Q: What is the target?

A: It is an archaeal ThiS, a small sulfur-carrier protein of thiamine biosynthesis. The binder is a nanobody.

Q: Here is the target sequence: MRVVLTGAGLDTEIEIDAGSSIHDILVKANIHPSTVIVSYDEKILPHNTSIDDDLTLALIIVSSGG

And the starting nanobody, our first reference: EVQLQESGGGLVQAGGSLRLSCAASGSISSFYLNGWYRQAPGKQREVVAVIDRDGETYYVDSVKGRFTISRDNAKNTVYLQMNSLKPEDTAVYYCNVSLSGGIYDHEWGKGTLVTVSS

The two are predicted to dock like this:
Amino acid sequence: MRVVLTGAGLDTEIEIDAGSSIHDILVKANIHPSTVIVSYDEKILPHNTSIDDDLTLALIIVSSGG
Amino acid sequence: EVQLQESGGGLVQAGGSLRLSCAASGSISSFYLNGWYRQAPGKQREVVAVIDRDGETYYVDSVKGRFTISRDNAKNTVYLQMNSLKPEDTAVYYCNVSLSGGIYDHEWGKGTLVTVSS
């Protein structure tokens, strides 16, 4: 399935297996998961969220506070 | 179903501090993600800070070093400590929780108004 990544200087599409997590998508796109959070429909999705459909995800650059 | 209630908003002078609370109803022992969002007049709602199940926190650049998100799992409550407030922080603040690993299983609070005067 195809996922479009936007924001954080990106406008790209990646092919992933159904059920892949946000974390897996970021790794495949060569984006360190600690540097971004992912938005869909105004909501931030946990990095362990599974994606089973073609979506456009917005990346937001963040700083870890932890 | 989970209900969320924000509190702690109000009017404060620039440079001041406020602490927002988001209390969850119901018996949910683990949220996948807790977040604070804000919506300024005439703008889209935007994320401010999130905390995941492992306790890792993430902040947008505009609040980094000034805001702190935290969670008390025993009270089912998420907090946003806001320091060094600026007029541009004026907005309605909403909490949101992710209840599962799915994209649709989120709950929003009703919002609490924060007004920062210069």

Where is the site?

A: Numbering each chain sequentially, it is mostly the target's loops across Y40–I51 and V62–G65, plus the strand residue I37. All the structures and binding outcomes here are computed from models, not measured.

Q: How does predicted binding shift, if at all, with Y32→P/L33→I/I103→G/H106→F in the binder?

A: It shifts far downward, with no reliable pose. In the reference, Y32 rests on the target's P46 and N48, L33 on I44 and P46, I103 on Y40 and L45, and H106 on K43. All of these change together, so none can be singled out.

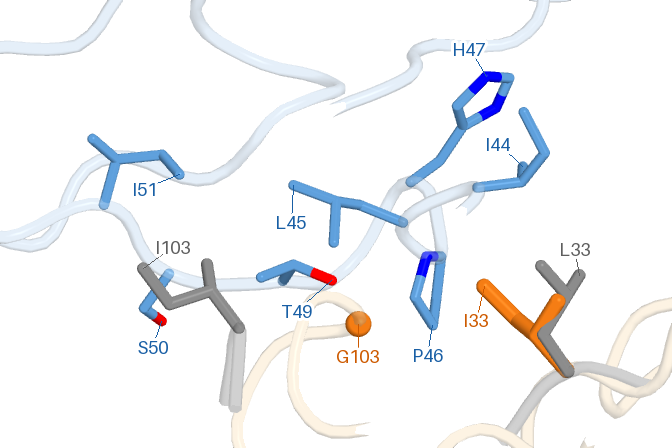
L33→I and I103→G overlaid on the earlier pose near target I44, L45 and P46, with old side chains gray, new ones orange and target residues blue. Throughout, dashed lines are the polar contacts of just the one model drawn; the discussion ignores those that don't recur across predictions.

Q: Tell me whether Y32→W/E56→S/Y58→W/N96→G affects binding.

A: It seems to: predicted binding weakens greatly, and the pose becomes uncertain. In CDR2, Y58 lies against the target's I37, V62 and S64, while binder E56 and N96 only graze the target. The larger rings may fit poorly, but that is untested separately here.

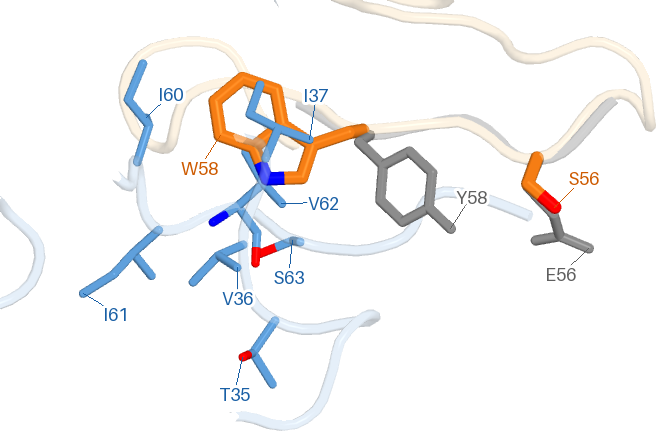
Y58→W and E56→S overlaid on the earlier pose near target I37, V62 and S63.

Q: Summarise the consequence of Y32→E alone.

A: Enhanced predicted binding, making this the reference. The CDR1 tyrosine lay against the target's P46 and N48. Glutamate keeps the P46 contact and hydrogen-bonds to N48, whose amide probably suits a polar partner.

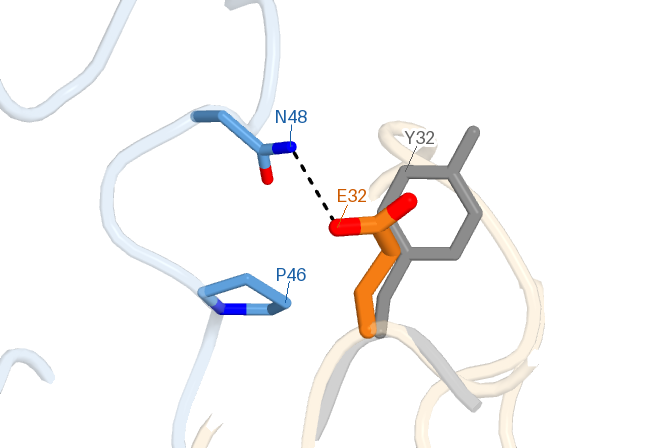
Y32→E beside target P46 and N48.

Q: Does S98→N/H106→N give better affinity than the reference?

A: Yes, better predicted affinity, and both substitutions carry forward. These CDR3 positions still touch the target's P46 and K43, respectively. Binder G101 trades its backbone hydrogen bond with S50 for one to T49, and I103 leaves L45. The loop may settle more favorably, though neither substitution can take sole credit.

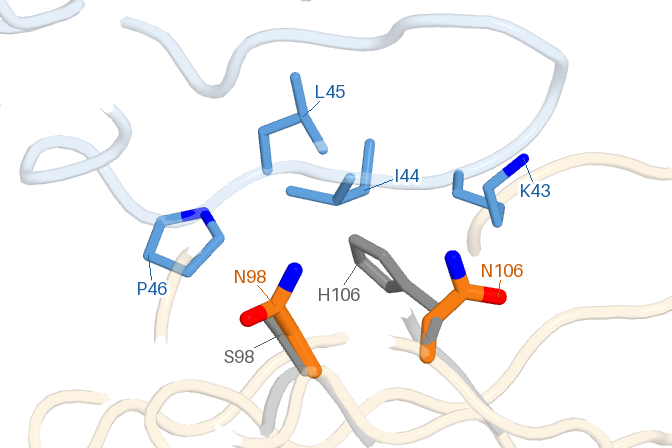
S98→N and H106→N near target K43 and P46.

Q: Would R53→K strengthen the grip?

A: No, predicted binding stays roughly where it was, so R53 remains. Neither side chain at this CDR2 position makes steady contact with the target.

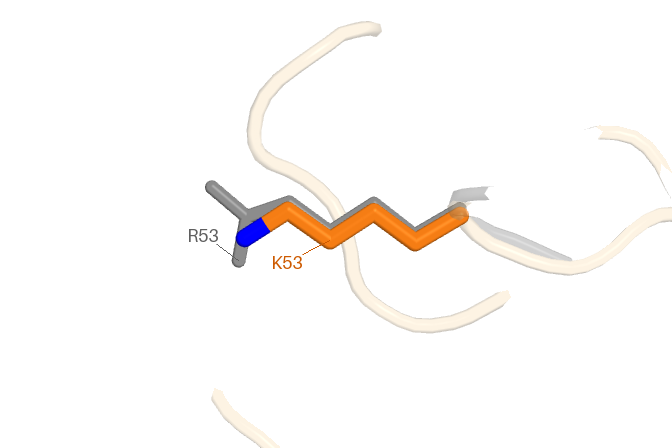
R53→K, with no target residue close enough to draw.

Q: I'm deciding whether to order N98→E. Does it bind better or worse than the reference?

A: Worse; predicted binding drops sharply. Glutamate still touches the target's P46, and binder I103 regains L45, but G101 loses its bond to T49. A charge may be costly against the nonpolar proline ring.

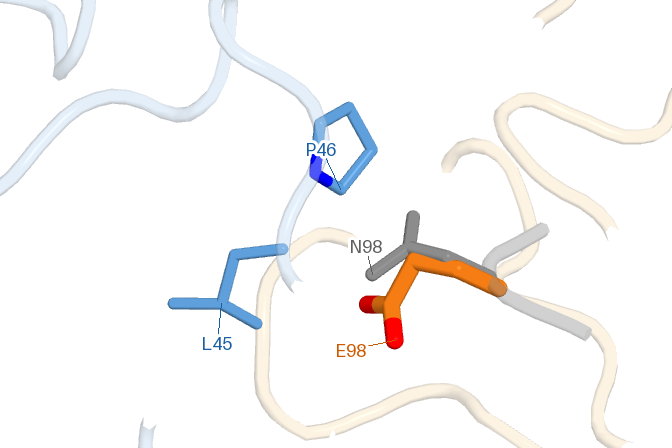
N98→E beside target L45 and P46.

Q: Could you tell me how binding shifts with Y58→D?

A: Steeply downward in the prediction, with no dependable pose. Tyrosine covers the target's I37, V62 and S64. Short, charged aspartate is probably a poor cover for this largely hydrophobic patch.

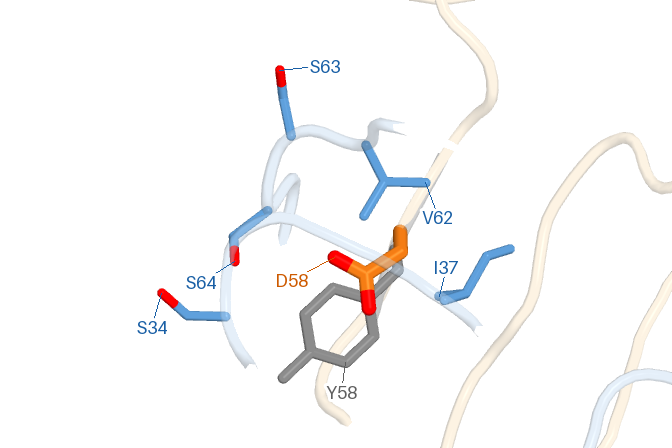
Y58→D near target I37, V62 and S64.

Q: Tell me whether E32→K affects binding.

A: It seems to: predicted binding weakens greatly, and the model finds no convincing placement. Lysine reverses the charge and cannot accept a hydrogen bond from the target's N48 as glutamate can, which may contribute.

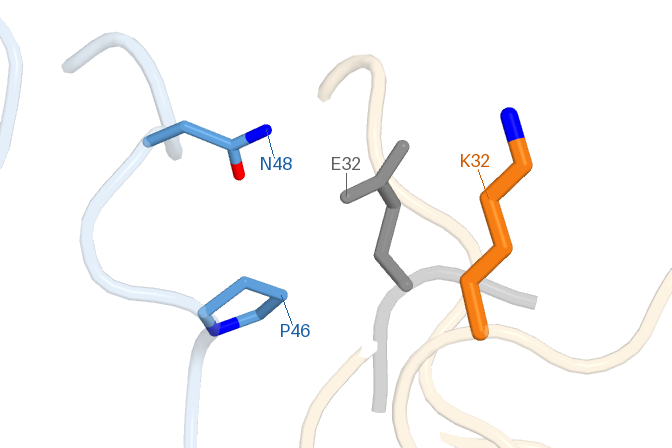
E32→K overlaid on the earlier pose beside target P46 and N48.

Q: What is the binding consequence of N98→I?

A: Reduced predicted binding. Isoleucine still meets the target's P46, and binder N96 and N106 gain contacts with K43. However, T57 loses a hydrogen bond to G65, G101 loses its bond to T49, and I103 leaves Y40. The branched side chain may disturb how the binder sits.

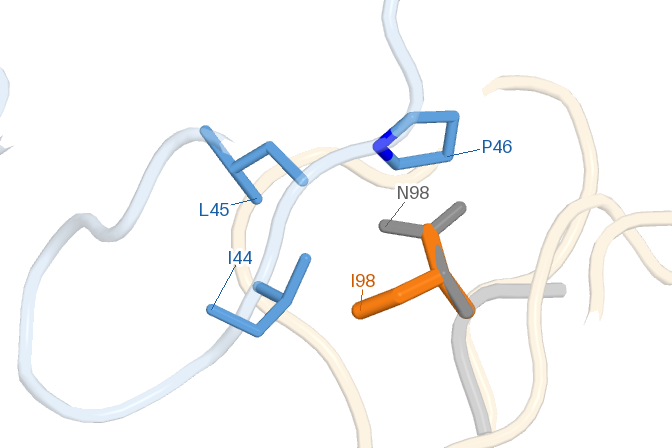
N98→I near target I44, L45 and P46.

Q: Does E32→W improve on the reference's affinity?

A: No, predicted affinity is poorer. Tryptophan lies against the target's N48 but gives up both the hydrogen bond and the P46 contact. Bulk apparently cannot replace them.

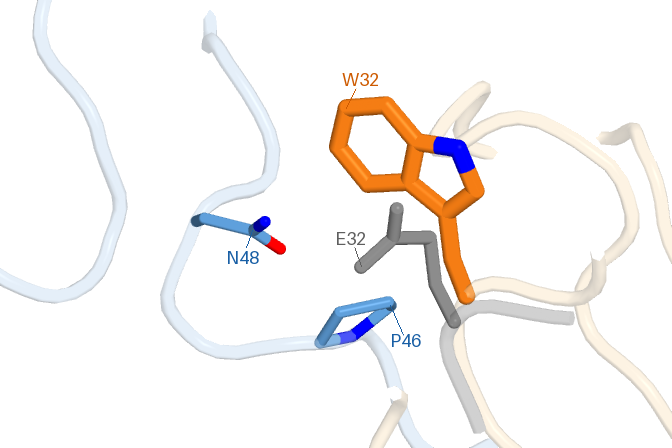
E32→W beside target P46 and N48.

Q: Would N34→V/N98→D tighten the grip?

A: No, it is predicted to weaken it. Binder position 34 has no steady target contact either way, and D98 still touches P46. The result echoes the cost of glutamate there, though valine may contribute.

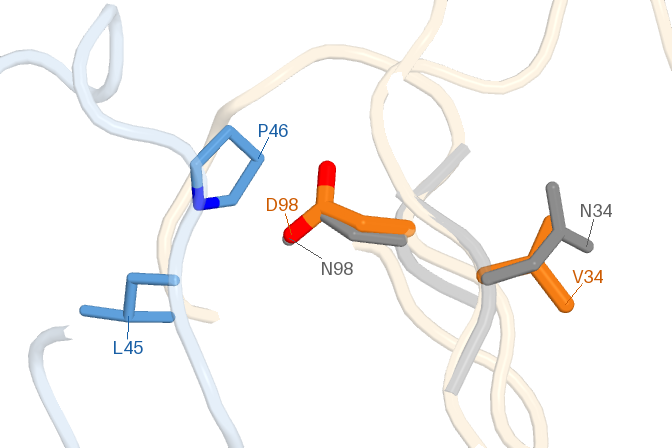
N34→V and N98→D, with target L45 and P46.

Q: If I order Y104→R, should I expect better or worse binding?

A: Neither; it is predicted to be about the same, and Y104 stays. Both side chains only brush the target's Y40, so little seems to depend on this CDR3 position.

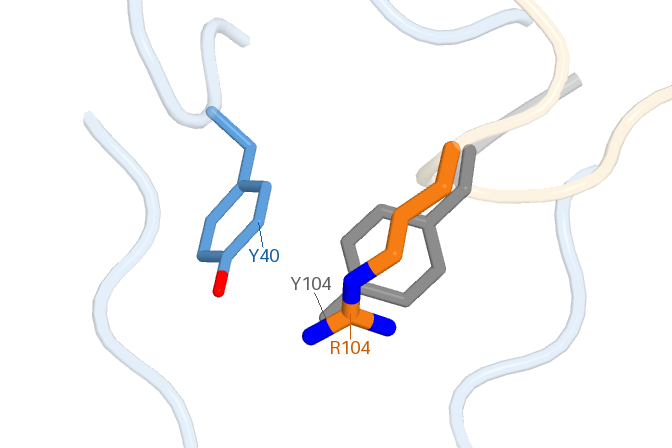
Y104→R near target Y40.

Q: How does binding shift, if at all, with N34→T?

A: It shifts upward in the prediction, and this design becomes the reference. Neither residue touches the target steadily, so the contacts don't explain the gain. Threonine might help support CDR1 from within the binder.

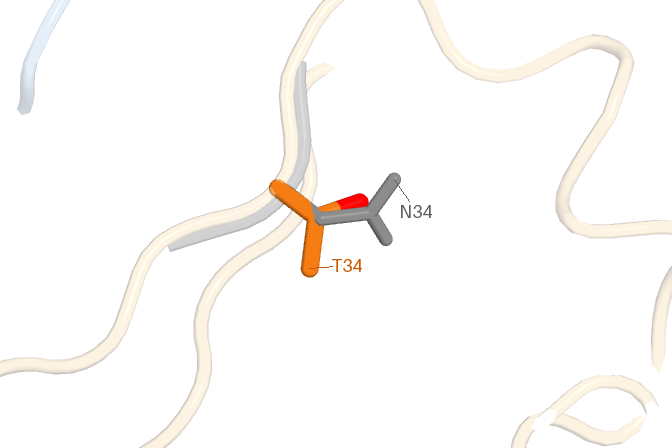
N34→T, with no target residue near enough to show.

Q: Tell me whether L33→Y/N96→R/N98→I/N106→D changes binding.

A: It seems to: predicted binding is far weaker, without a trustworthy pose. Tyrosine may crowd the target's I44 and P46, and arginine brings positive charge near its K43. Isoleucine at 98 is already unfavorable alone, but the shares of the loss are unknown.

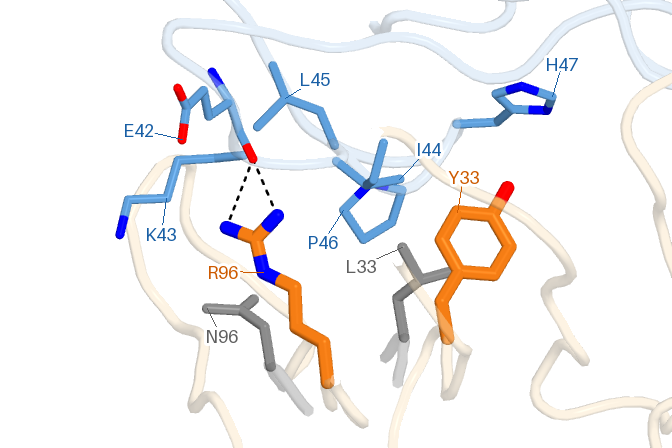
L33→Y and N96→R near target K43, I44 and P46.

Q: Summarise what I28→V does to binding.

A: Essentially unaltered predicted binding, so I28 is kept. This CDR1 position has no steady target contact with either residue. Binder N96 gains a contact with K43, to no evident benefit.

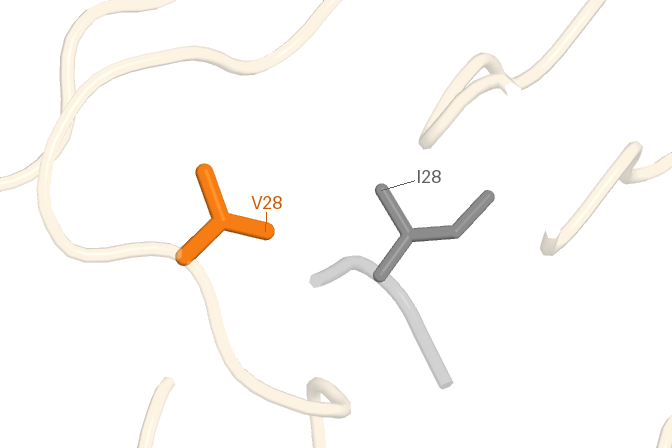
I28→V, with the old binder overlaid on the new pose and no target residue close enough to draw.

Q: Does E56→D/Y58→K/Y59→W/G102→R give better affinity than the reference?

A: Yes, better predicted affinity, and the whole set enters the reference. K58 keeps tyrosine's contacts with the target's I37, V62 and S64 and adds S34. Unlike aspartate, lysine has a long hydrocarbon stem that can plausibly cover this patch. W59 keeps the backbone hydrogen bond with S63 and spreads from G65 across S63 and S64.

D56 makes no steady contact, and R102 only grazes T49. Meanwhile, binder V50 leaves I37, K64 stops resting against S63, and G101 loses its bond to T49, so that bond is not essential. Positions 58 and 59 are plausible sources of the gain, but neither is isolated.

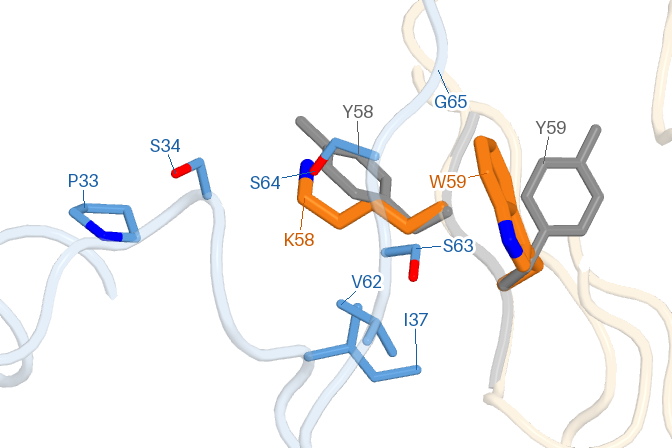
Y58→K and Y59→W near target S34, I37 and V62–G65.

Q: Would L33→H strengthen the hold on the target?

A: No, it greatly weakens the predicted hold. Leucine touches both I44 and P46 on the target, whereas histidine keeps only P46. A polar ring seems a poor match for this hydrophobic spot.

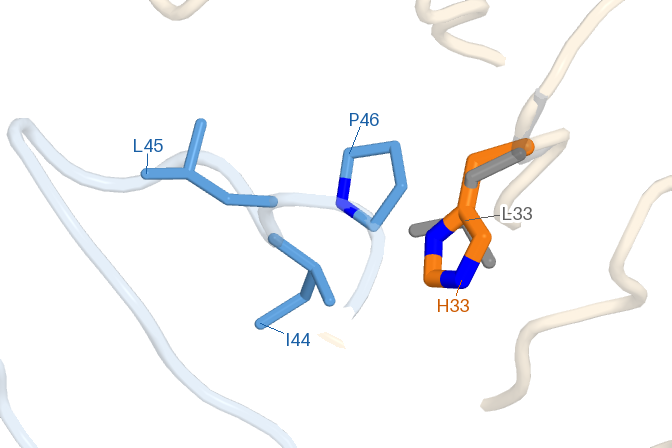
L33→H near target I44, L45 and P46.

Q: I'm considering ordering E32→D. Is it better or worse than the reference?

A: Worse; predicted binding drops. Aspartate keeps the charge and the contact with the target's P46 but loses the hydrogen bond to N48. Being one carbon shorter, it probably cannot reach.

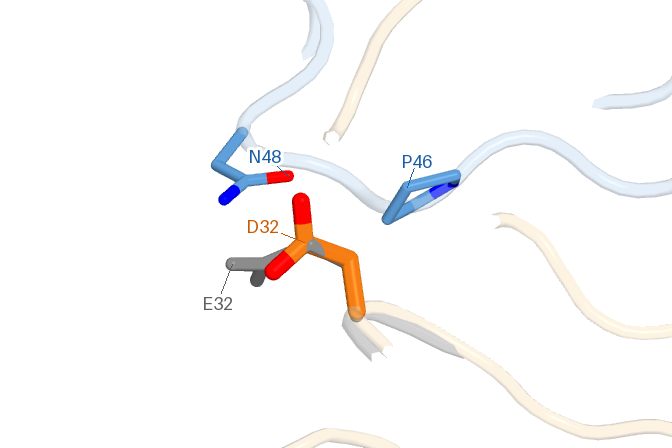
E32→D beside target P46 and N48.

Q: Which design is best overall?

A: The one carrying Y32→E/N34→T/E56→D/Y58→K/Y59→W/S98→N/G102→R/H106→N. It is predicted to bind far better than the start, with a confidently modelled interface.

Its sequence is: EVQLQESGGGLVQAGGSLRLSCAASGSISSFELTGWYRQAPGKQREVVAVIDRDGDTKWVDSVKGRFTISRDNAKNTVYLQMNSLKPEDTAVYYCNVNLSGRIYDNEWGKGTLVTVSS

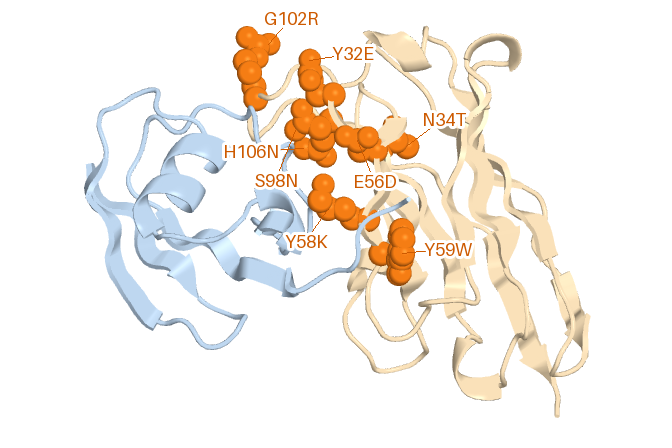
The final complex, with the target pale blue, the binder pale orange and side chains that differ from the start as orange spheres.

Q: What does this target want from a binder?

A: Around the target's I44, P46 and N48, the predictions favor hydrophobic leucine at binder position 33 and glutamate at 32, long enough to hydrogen-bond to N48. They also favor neutral, polar asparagine at 98 against P46, introduced together with N106 against K43.

Along the target's I37 and V62–G65, they favor a side chain at 58 with ample nonpolar surface, such as tyrosine or lysine. The best design pairs K58 with W59 and keeps backbone hydrogen bonds from binder 57 and 59 to G65 and S63.

The binder's framework residues Y37, V47 and W108 cover the target's I37, K43 and I44, and its I103 rests on Y40 and I51, though none is probed alone. Threonine at 34 helps without steady contact, while 28, 53 and 104 tolerate the substitutions tried.

The predictions argue against histidine at 33, aspartate at 58, acidic residues or isoleucine at 98, and shortening, enlarging or reversing the charge of E32.